Engineer: The target is a virion structural protein, with this sequence: MAAITNLLIEQGANFSSTITLFNDDDTVFNLTDYTAAGQIRKSYSSSSASATFSIAFSADRSAGQITLSLTPTQTAALEEGRYVYDIEVTSSDSVVTRVIQGTVTVSPNVTR

The starting binder is: QLRRRHRRGRLRIIIDITFTDPNGNSATLVLFFDANGDVEEDKTKYEYTNGADPNIYVDVYYDPDTMTARIRFRRRRQ

Predicted complex (target, then binder):
């Protein structure tokens, strides 16, 4: 079962999130030979992503850590509204594990 | 696309969520999720870095009832 975290993202802001994965027994989830992907879509059935996260692994894959990010250009390009997202990691044997999921609410910057 | 089959249960996850505005203000929310997928509220941490404008600061908040992370940049009043 993936962690559920809903995000509020302001248009034009840089977003980044570092995720560290552990097995249930508190050992680190080793990401050696994994790939990762994550997308924001208007709905699960949407034919195209509204944004695609950039995902980097830490230099030591055994640290169980990935960093996902969106640039200010990407967040500015997202129309305000509510979206769904998830992050998946895939083993070399093509086993997919969903790490985190939730909604994204995009709001315009109203700060004065 | 093959769904995994493993004995491994749910993952415990630490999530750092960082927003940075164009002025260099930054806020980080650290969430700890247990193996059931629940946030451990007593471990939640907040970190702030101020940018070049001393009148702008960051307000960060996690609402466990809606499972929502909110980060808001605000201007300090005179």
């Amino acid at each position: 079962m993936a962690a559920i975290t809903n995000l509020l993202i302001e248009q034009g802001a840089n977003f980044s999130s570092t995720i560290t994965l552990f097995n249930d027994d508190d050992t680190v989830f080793n990401l050696t030979d994994y790939t990762a992907a994550g997308q924001i879509r208007k709905s699960y059935s949407s034919s195209s992503a509204s944004a695609t996260f950039s995902i980097a692994f830490s230099a030591d894959r055994s640290a169980g850590q990935i960093t996902l990010s969106l640039t200010p250009t990407q967040t500015a390009a997202l129309e305000e509204g509510r979206y769904v997202y998830d992050i998946e990691v895939t083993s070399s044997d093509s086993v997919v594990t969903r790490v985190i999921q939730g909604t994204v609410t995009v709001s315009p910057n109203v700060t004065r | 696309q093959l769904r995994r089959r493993h004995r491994r249960g749910r993952l415990r996850i630490i999530i750092d969520i960082t927003f940075t505005d164009p002025n260099g203000n930054s806020a980080t929310l650290v969430l700890f999720f247990d193996a059931n997928g629940d946030v451990e509220e007593d471990k939640t941490k907040y970190e702030y870095t101020n940018g070049a404008d001393p009148n702008i600061y960051v307000d960060v908040y996690y609402d466990p009832d809606t499972m929502t992370a909110r980060i808001r940049f605000r201007r300090r009043r005179q």

Analyst: All structures and binding outcomes here are computed from modelled interfaces, not measured.

Engineer: The first round changes binder arginine 12 to leucine, phenylalanine 19 to tyrosine, phenylalanine 33 to alanine and methionine 67 to asparagine. Would this variant improve binding?

Analyst: No, it's a large predicted setback, so the start remains our template, the best design so far. There, Arg12 forms a salt bridge with target Asp26, Phe19 rests against target Leu8, Ile9 and Phe15, and Phe33 and Met67 meet target Ala3 and Ile4, respectively. The variant can't be placed reliably, and no single mutation can take the blame.

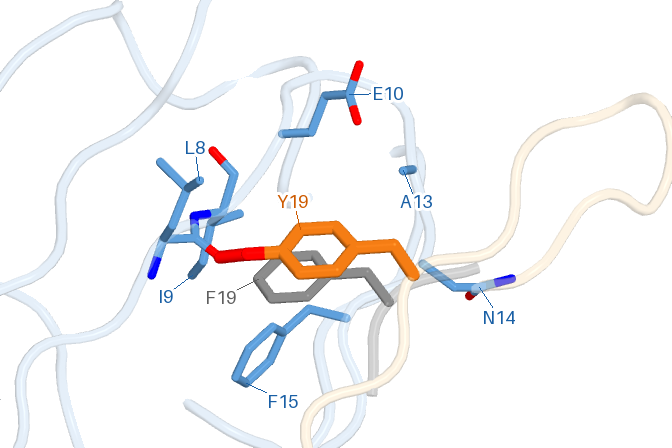
Binder phenylalanine 19 to tyrosine, with the old side chain gray, the new one orange, and target residues including Leu8, Ile9 and Phe15 blue. Only one of the repeated predictions is pictured each time, with dashes for its possible hydrogen bonds; some don't hold up in repeat predictions, and the text doesn't count them.

Engineer: Does changing binder leucine 31 to phenylalanine sacrifice binding strength?

Analyst: Yes, predicted strength falls, and the template stays. Leu31, in the second strand, only grazes target Thr5. A bulkier ring may not fit there, but the variant's placement is too uncertain to tell.

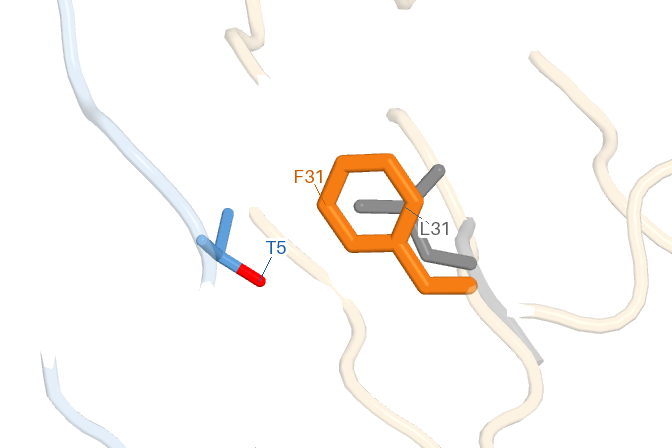
Binder leucine 31 to phenylalanine, beside target Thr5.

Engineer: What consequence does isoleucine 14 to glutamate have for the binder?

Analyst: Predicted binding becomes stronger, and this becomes the template. Position 14, in the first strand, keeps its backbone hydrogen bond with target Thr20 but loses contact with target Phe22, while binder Arg12 gains contact with target Asp24. Those shifts don't clearly explain the gain.

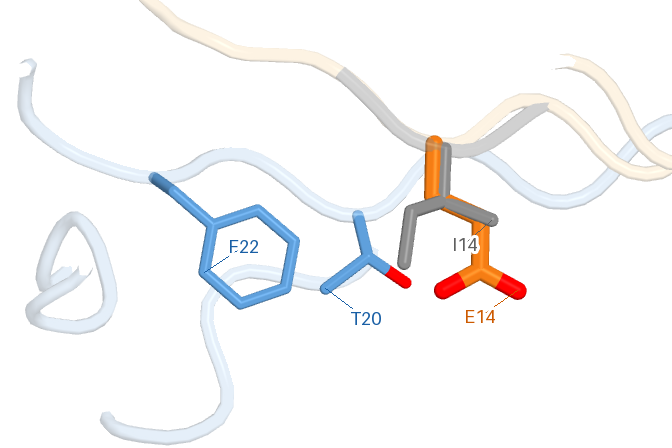
Binder isoleucine 14 to glutamate, with target Thr20 and Phe22.

Engineer: How do binder histidine 6 to tryptophan, arginine 10 to tyrosine, aspartate 16 to methionine and threonine 68 to asparagine look together?

Analyst: Unremarkable, with predicted binding about unchanged, so none is kept. Trp6 reaches beyond target Val96 to Glu88 and Arg98, Tyr10 lies against target Met1 and Ala2, and Asn68 hydrogen-bonds to target Asn6. Met16 preserves the backbone bonds, while binder Ala35 loses target Asp24. Added contacts need not add up to a benefit.

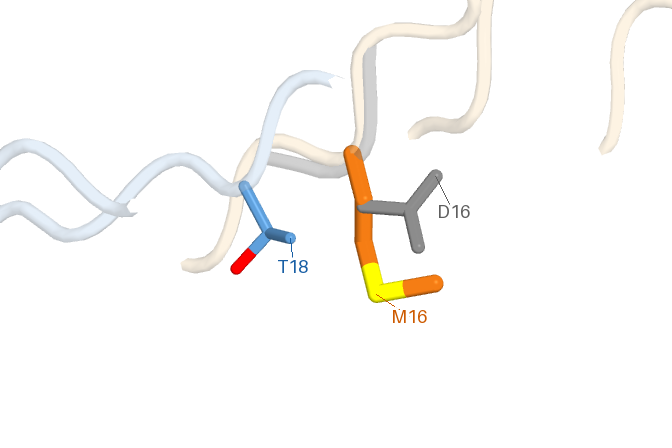
Binder aspartate 16 to methionine, beside target Thr18.

Engineer: Suppose someone changes binder arginine 4 to lysine. Is that an upgrade?

Analyst: No, more of a wash in the predictions, and it isn't kept. Arg4, in a loop, makes a salt bridge with target Glu88 and touches target Val96. Lysine keeps the charge but only brushes target Ser94 and Val96, suggesting that the bridge contributes little.

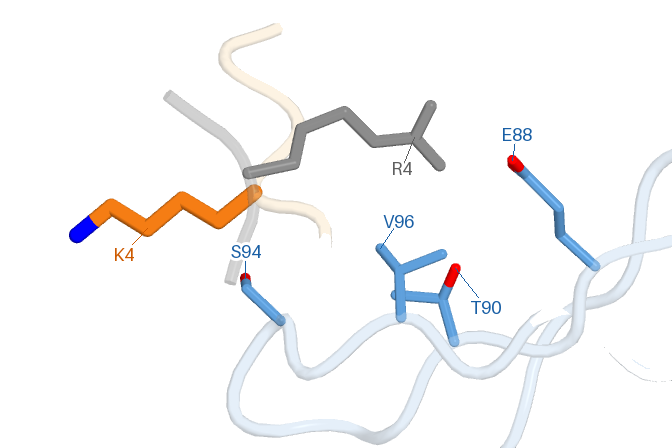
Binder arginine 4 to lysine, with target Glu88, Ser94 and Val96.

Engineer: Would swapping the template for its glutamate 14 to leucine variant improve binding?

Analyst: No, it's predicted to be a lateral change, so Glu14 stays. The backbone bond to target Thr20 persists, though binder Ala35 loses target Asp24. With a hydrophobic side chain doing about as well, the negative charge seems unnecessary.

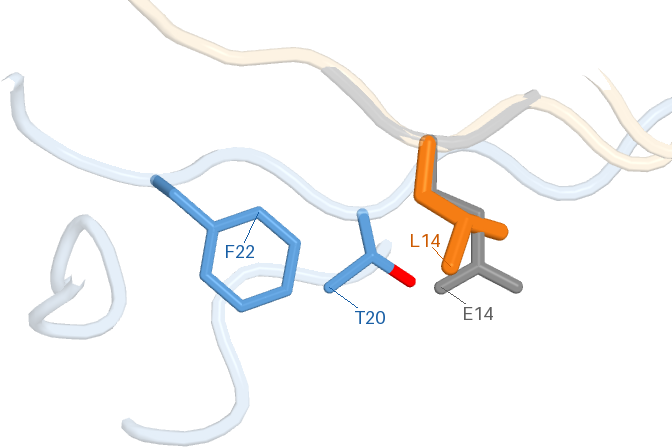
Binder glutamate 14 to leucine, with target Thr20 and Phe22.

Engineer: Does binder arginine 12 to leucine, on its own, sacrifice strength?

Analyst: Yes, modelled strength is sacrificed, so Arg12 stays. Leucine retains the backbone bond with target Phe22 and still touches target Asp24 and Asp26, but it can't form the salt bridge to Asp26. Binder Ala35 also loses target Asp24. This acidic target loop probably prefers a positive partner to a hydrocarbon.

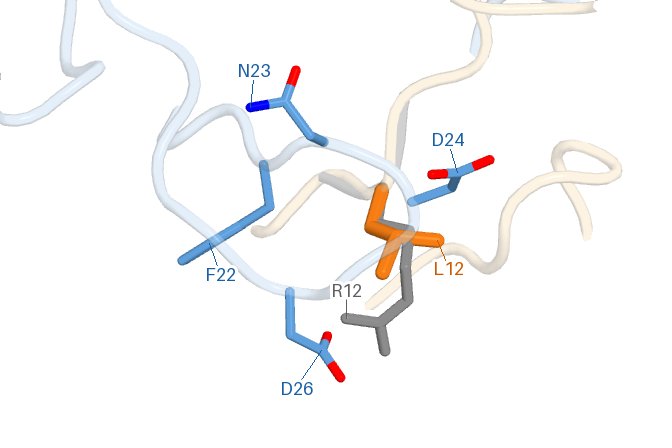
Binder arginine 12 to leucine, with target Phe22, Asp24 and Asp26.

Engineer: What does binder arginine 70 to tyrosine do to binding?

Analyst: Essentially nothing in the predictions, and the template stands. Arg70, in the fifth strand, leans on target Leu8, which the tyrosine ring hardly reaches. Loosening that contact appears to cost little.

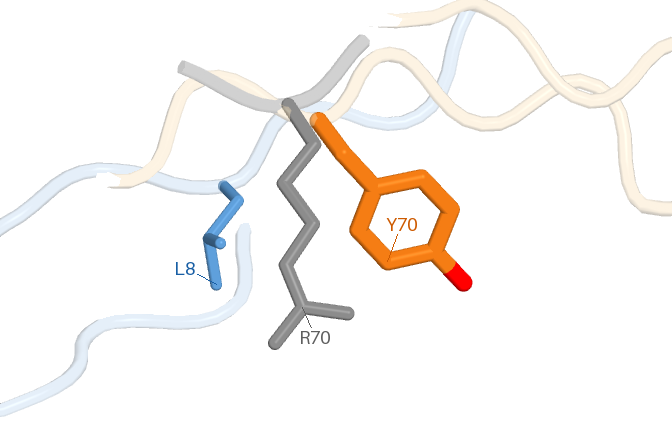
Binder arginine 70 to tyrosine, beside target Leu8.

Engineer: How does binder aspartate 16 to leucine look?

Analyst: Poor; predicted binding deteriorates, so Asp16 stays. Both residues hydrogen-bond through their backbone to target Ser17 and Thr18, so the contacts don't explain the loss. Methionine is tolerated here alongside other mutations, which cautions against assuming that a charge is required.

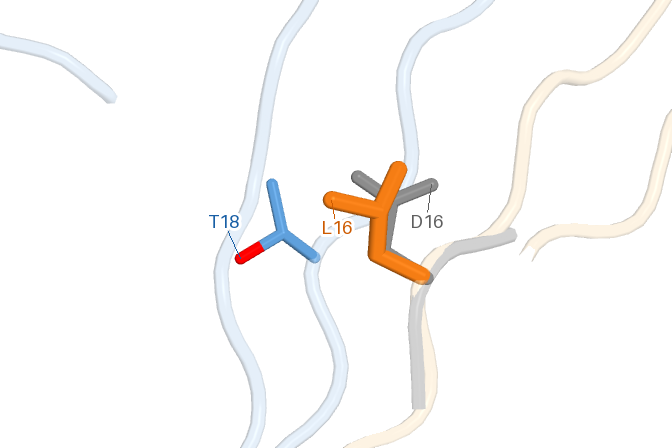
Binder aspartate 16 to leucine, beside target Thr18.

Engineer: Suppose someone changes binder isoleucine 15 to glutamine. Would that be an upgrade?

Analyst: Yes, a predicted upgrade, and the new template. Glutamine keeps this first-strand position's contact with target Ile100 and adds hydrogen bonds to target Thr5 and Ser17. Binder Ile13 also gains contact with target Ile100. A polar side chain plausibly suits the neighboring hydroxyl groups better than isoleucine does.

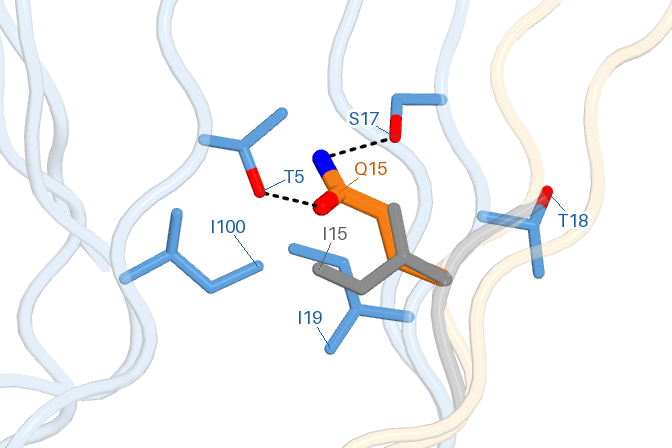
Binder isoleucine 15 to glutamine, with target Thr5, Ser17 and Ile100.

Engineer: Would changing this template's glutamate 14 to isoleucine improve its hold on the target?

Analyst: No, the prediction is a lateral move, and Glu14 stays. Isoleucine keeps the backbone bond with target Thr20 and regains target Phe22. The binder's early loop picks up target Phe29, Ser94 and Val96, while binder Leu11 loses target Leu21. Glutamate's earlier advantage doesn't recur, so it may depend on the surrounding sequence.

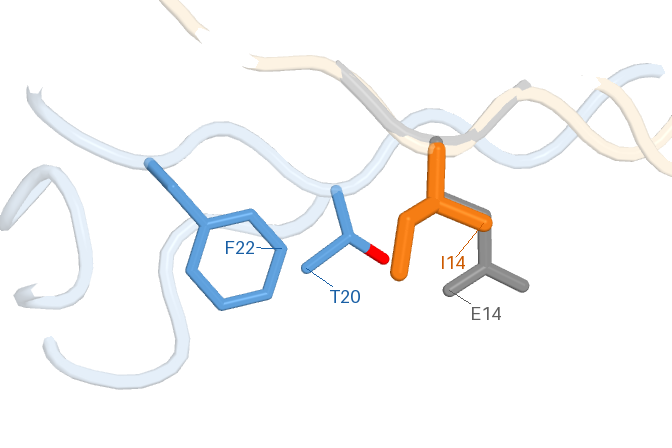
Binder glutamate 14 to isoleucine, with target Thr20 and Phe22.

Engineer: Does binder phenylalanine 19 to glutamine sacrifice strength?

Analyst: No, predicted strength improves, and Gln19 joins the template. The old ring sits against target Ile9 and Phe15. Glutamine still touches Phe15 and hydrogen-bonds to the backbone of target Leu8 and Glu10. Its amide probably satisfies polar groups that a phenyl ring cannot. Meanwhile, contact with target Leu8 passes from binder Thr68 and Arg70 to Arg72.

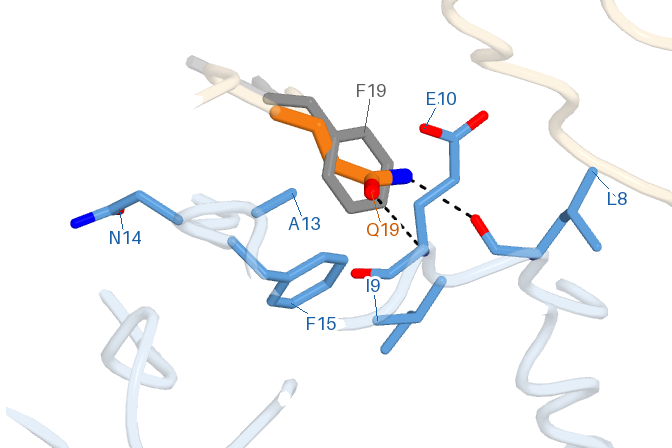
Binder phenylalanine 19 to glutamine, with target Leu8, Ile9, Glu10 and Phe15.

Engineer: What follows from combining binder aspartate 16 to glutamate, glycine 37 to lysine, isoleucine 71 to glutamine and arginine 72 to glutamate?

Analyst: Computed binding is about unchanged, so none carries forward. Glu16 keeps the backbone bonds, Lys37 reaches target Ala2 and Ala3, and binder Arg10 gains a salt bridge with target Asp24. However, Gln71 loses an already faint contact and Glu72 only skims target Leu8. Gains and losses may cancel, or all be minor.

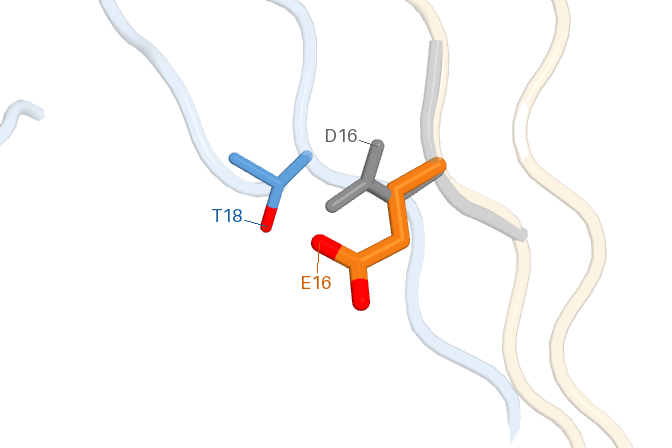
Binder aspartate 16 to glutamate, beside target Thr18.

Engineer: How does a round with binder arginine 12 to asparagine, threonine 18 to asparagine, glutamine 19 to arginine and proline 22 to isoleucine look?

Analyst: Very poor; predicted binding deteriorates sharply, and the template stands. No dependable bound arrangement emerges. In the template, Arg12 pairs with target Asp26, Thr18 bonds to the backbone of target Ser16, Gln19 bonds to target Leu8 and Glu10, and Pro22 grazes target Gly12. Disturbing both ends of the first strand may be the trouble, but the individual effects can't be separated.

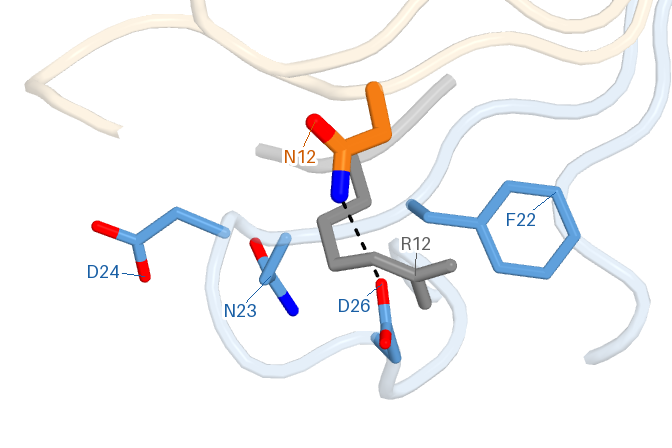
Binder arginine 12 to asparagine, with target Phe22, Asp24 and Asp26.

Engineer: Suppose someone changes binder arginine 70 to isoleucine. Is that an upgrade?

Analyst: No, it's expected to be a wash, so the template is unchanged. Isoleucine settles against target Leu8, which arginine now scarcely meets. Binder Ile13 and Gln15 gain target Ile19, but Ile13 loses target Val99, and binder Arg4 loses target Glu88 and Val96. A closer hydrophobic match brings no evident net gain.

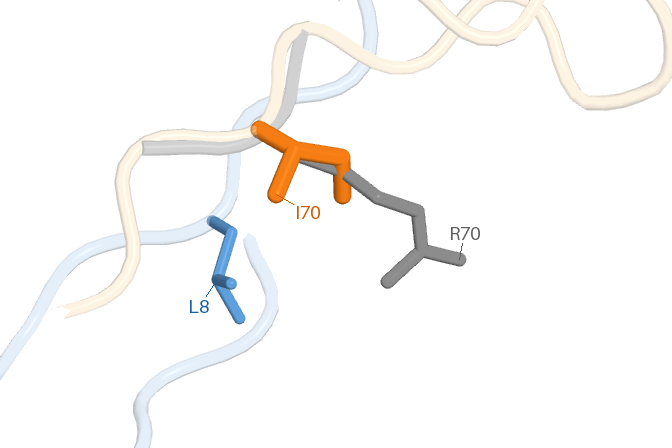
Binder arginine 70 to isoleucine, beside target Leu8.

Engineer: Would the template improve with glutamate 14 to isoleucine, aspartate 16 to glutamate, glycine 51 to proline and arginine 70 to isoleucine together?

Analyst: Yes, that's a predicted improvement, and all four enter the template. Ile14 adds contact with target Phe22 and Ile70 with target Leu8, while Glu16 keeps the backbone bonds to target Ser17 and Thr18. Pro51 has no lasting target contact, though proline may stiffen its loop. Binder Pro22 gains target Gly12, and binder Ile17 loses target Leu7. Neither isoleucine helps alone in earlier rounds, and the other mutations aren't isolated, so the credit belongs to the combination.

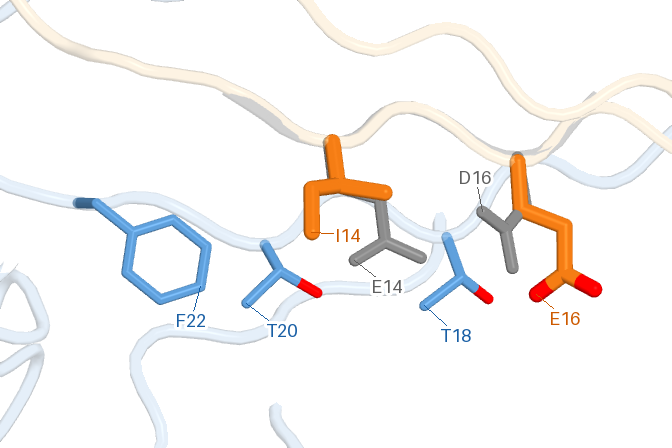
Binder glutamate 14 to isoleucine and aspartate 16 to glutamate, with target Thr18, Thr20 and Phe22.

Engineer: Does binder threonine 66 to serine sacrifice strength?

Analyst: No, predicted strength is preserved, though Thr66 stays. This loop position hydrogen-bonds to target Asn6 through its backbone either way, so threonine's extra methyl group seems dispensable.

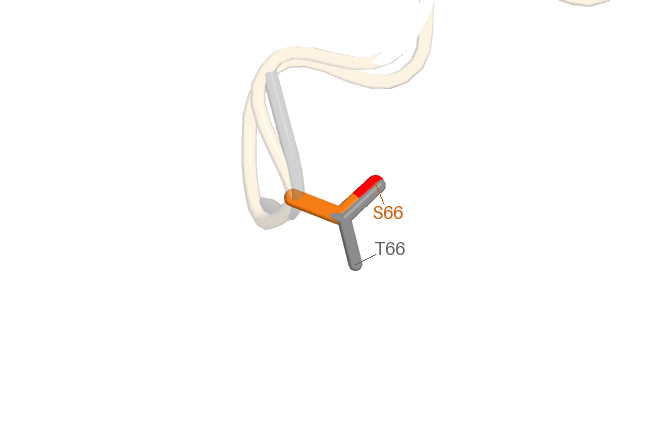
Binder threonine 66 to serine, with no target residue near enough to be drawn.

Engineer: What consequence does binder glutamine 15 to threonine have?

Analyst: None to speak of for predicted binding, and Gln15 stays. Threonine gives up the hydrogen bonds to target Thr5 and Ser17 and the contact with target Ile100, only brushing target Ser17, Thr18 and Ile19. Binder Arg7, Arg10 and Leu11 gain target Asn23, Asp24 and Leu21, respectively. Those contacts may compensate, or polarity here may matter more than glutamine's particular bonds.

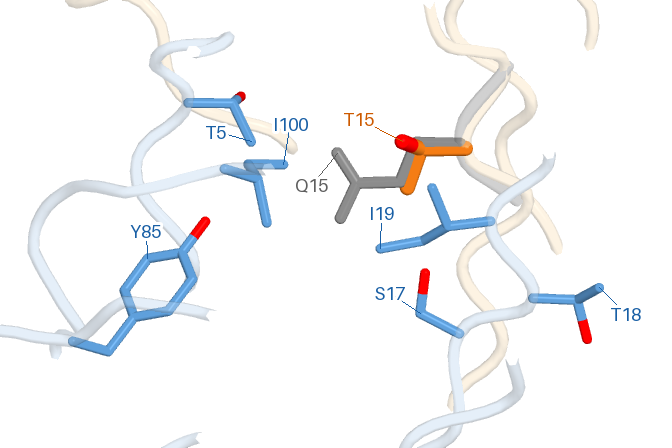
Binder glutamine 15 to threonine, with target Thr5, Ser17, Thr18, Ile19 and Ile100.

Engineer: How does binder arginine 4 to isoleucine look?

Analyst: Unremarkable, with modelled binding about the same, so it isn't kept. Arginine rests against target Val96, whereas isoleucine makes backbone hydrogen bonds with target Ser94 and Val96, and binder His6 loses its contact with that valine. This loop appears to have several comparable ways of meeting the target.

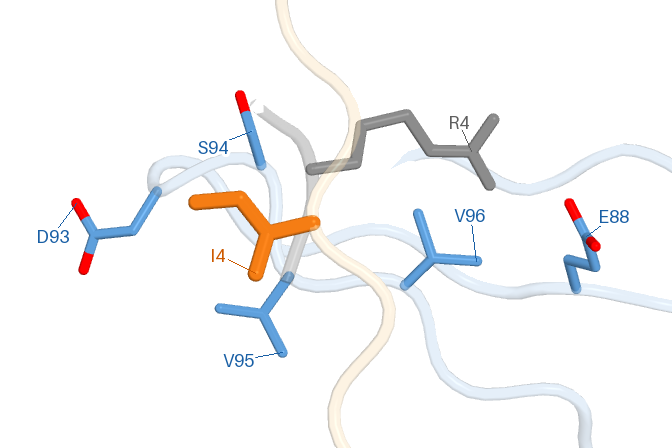
Binder arginine 4 to isoleucine, with target Glu88, Ser94 and Val96.

Engineer: Which design ranks best overall?

Analyst: The template from round sixteen, which has a confidently modelled interface and is predicted to bind far better than the start. It carries isoleucine 15 to glutamine, aspartate 16 to glutamate, phenylalanine 19 to glutamine, glycine 51 to proline and arginine 70 to isoleucine. Position 14 is back to isoleucine.

Its sequence is: QLRRRHRRGRLRIIQEITQTDPNGNSATLVLFFDANGDVEEDKTKYEYTNPADPNIYVDVYYDPDTMTAIIRFRRRRQ

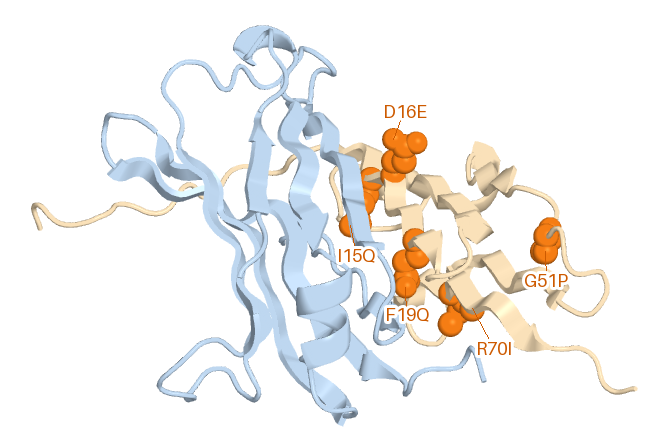
The whole final complex, with the target pale blue, the binder pale orange, and side chains that differ from the start as orange spheres.

Engineer: So what does this target want from a binder?

Analyst: The predictions favor an interface built on strand pairing. Binder positions 12 to 20 run along target Phe22 to Asn14, backbone to backbone, while binder Met67 and Ala69 pair with target Asn6. Hydrophobic side chains accompany that pairing, with binder Ile13 on target Leu21, Val99 and Ile100, and binder Ile17 on target Phe15, though neither position is varied here.

The clearest side-chain preferences on the binder are a positive charge at 12 facing target Asp26, a polar residue such as glutamine or threonine at 15 near target Ser17, and glutamine at 19 to reach the backbone of target Leu8 and Glu10. Binder Ile14, Glu16, Pro51 and Ile70 are favored as a set, while positions 4, 66 and 70 tolerate the single substitutions tried.

The predictions disfavor leucine at binder position 12 or 16, phenylalanine at 31, and both combinations that replace positions 12 and 19 at once. Overall, they favor preserving the paired strands and matching the target's charged and polar groups, even where those lie right beside hydrophobic residues.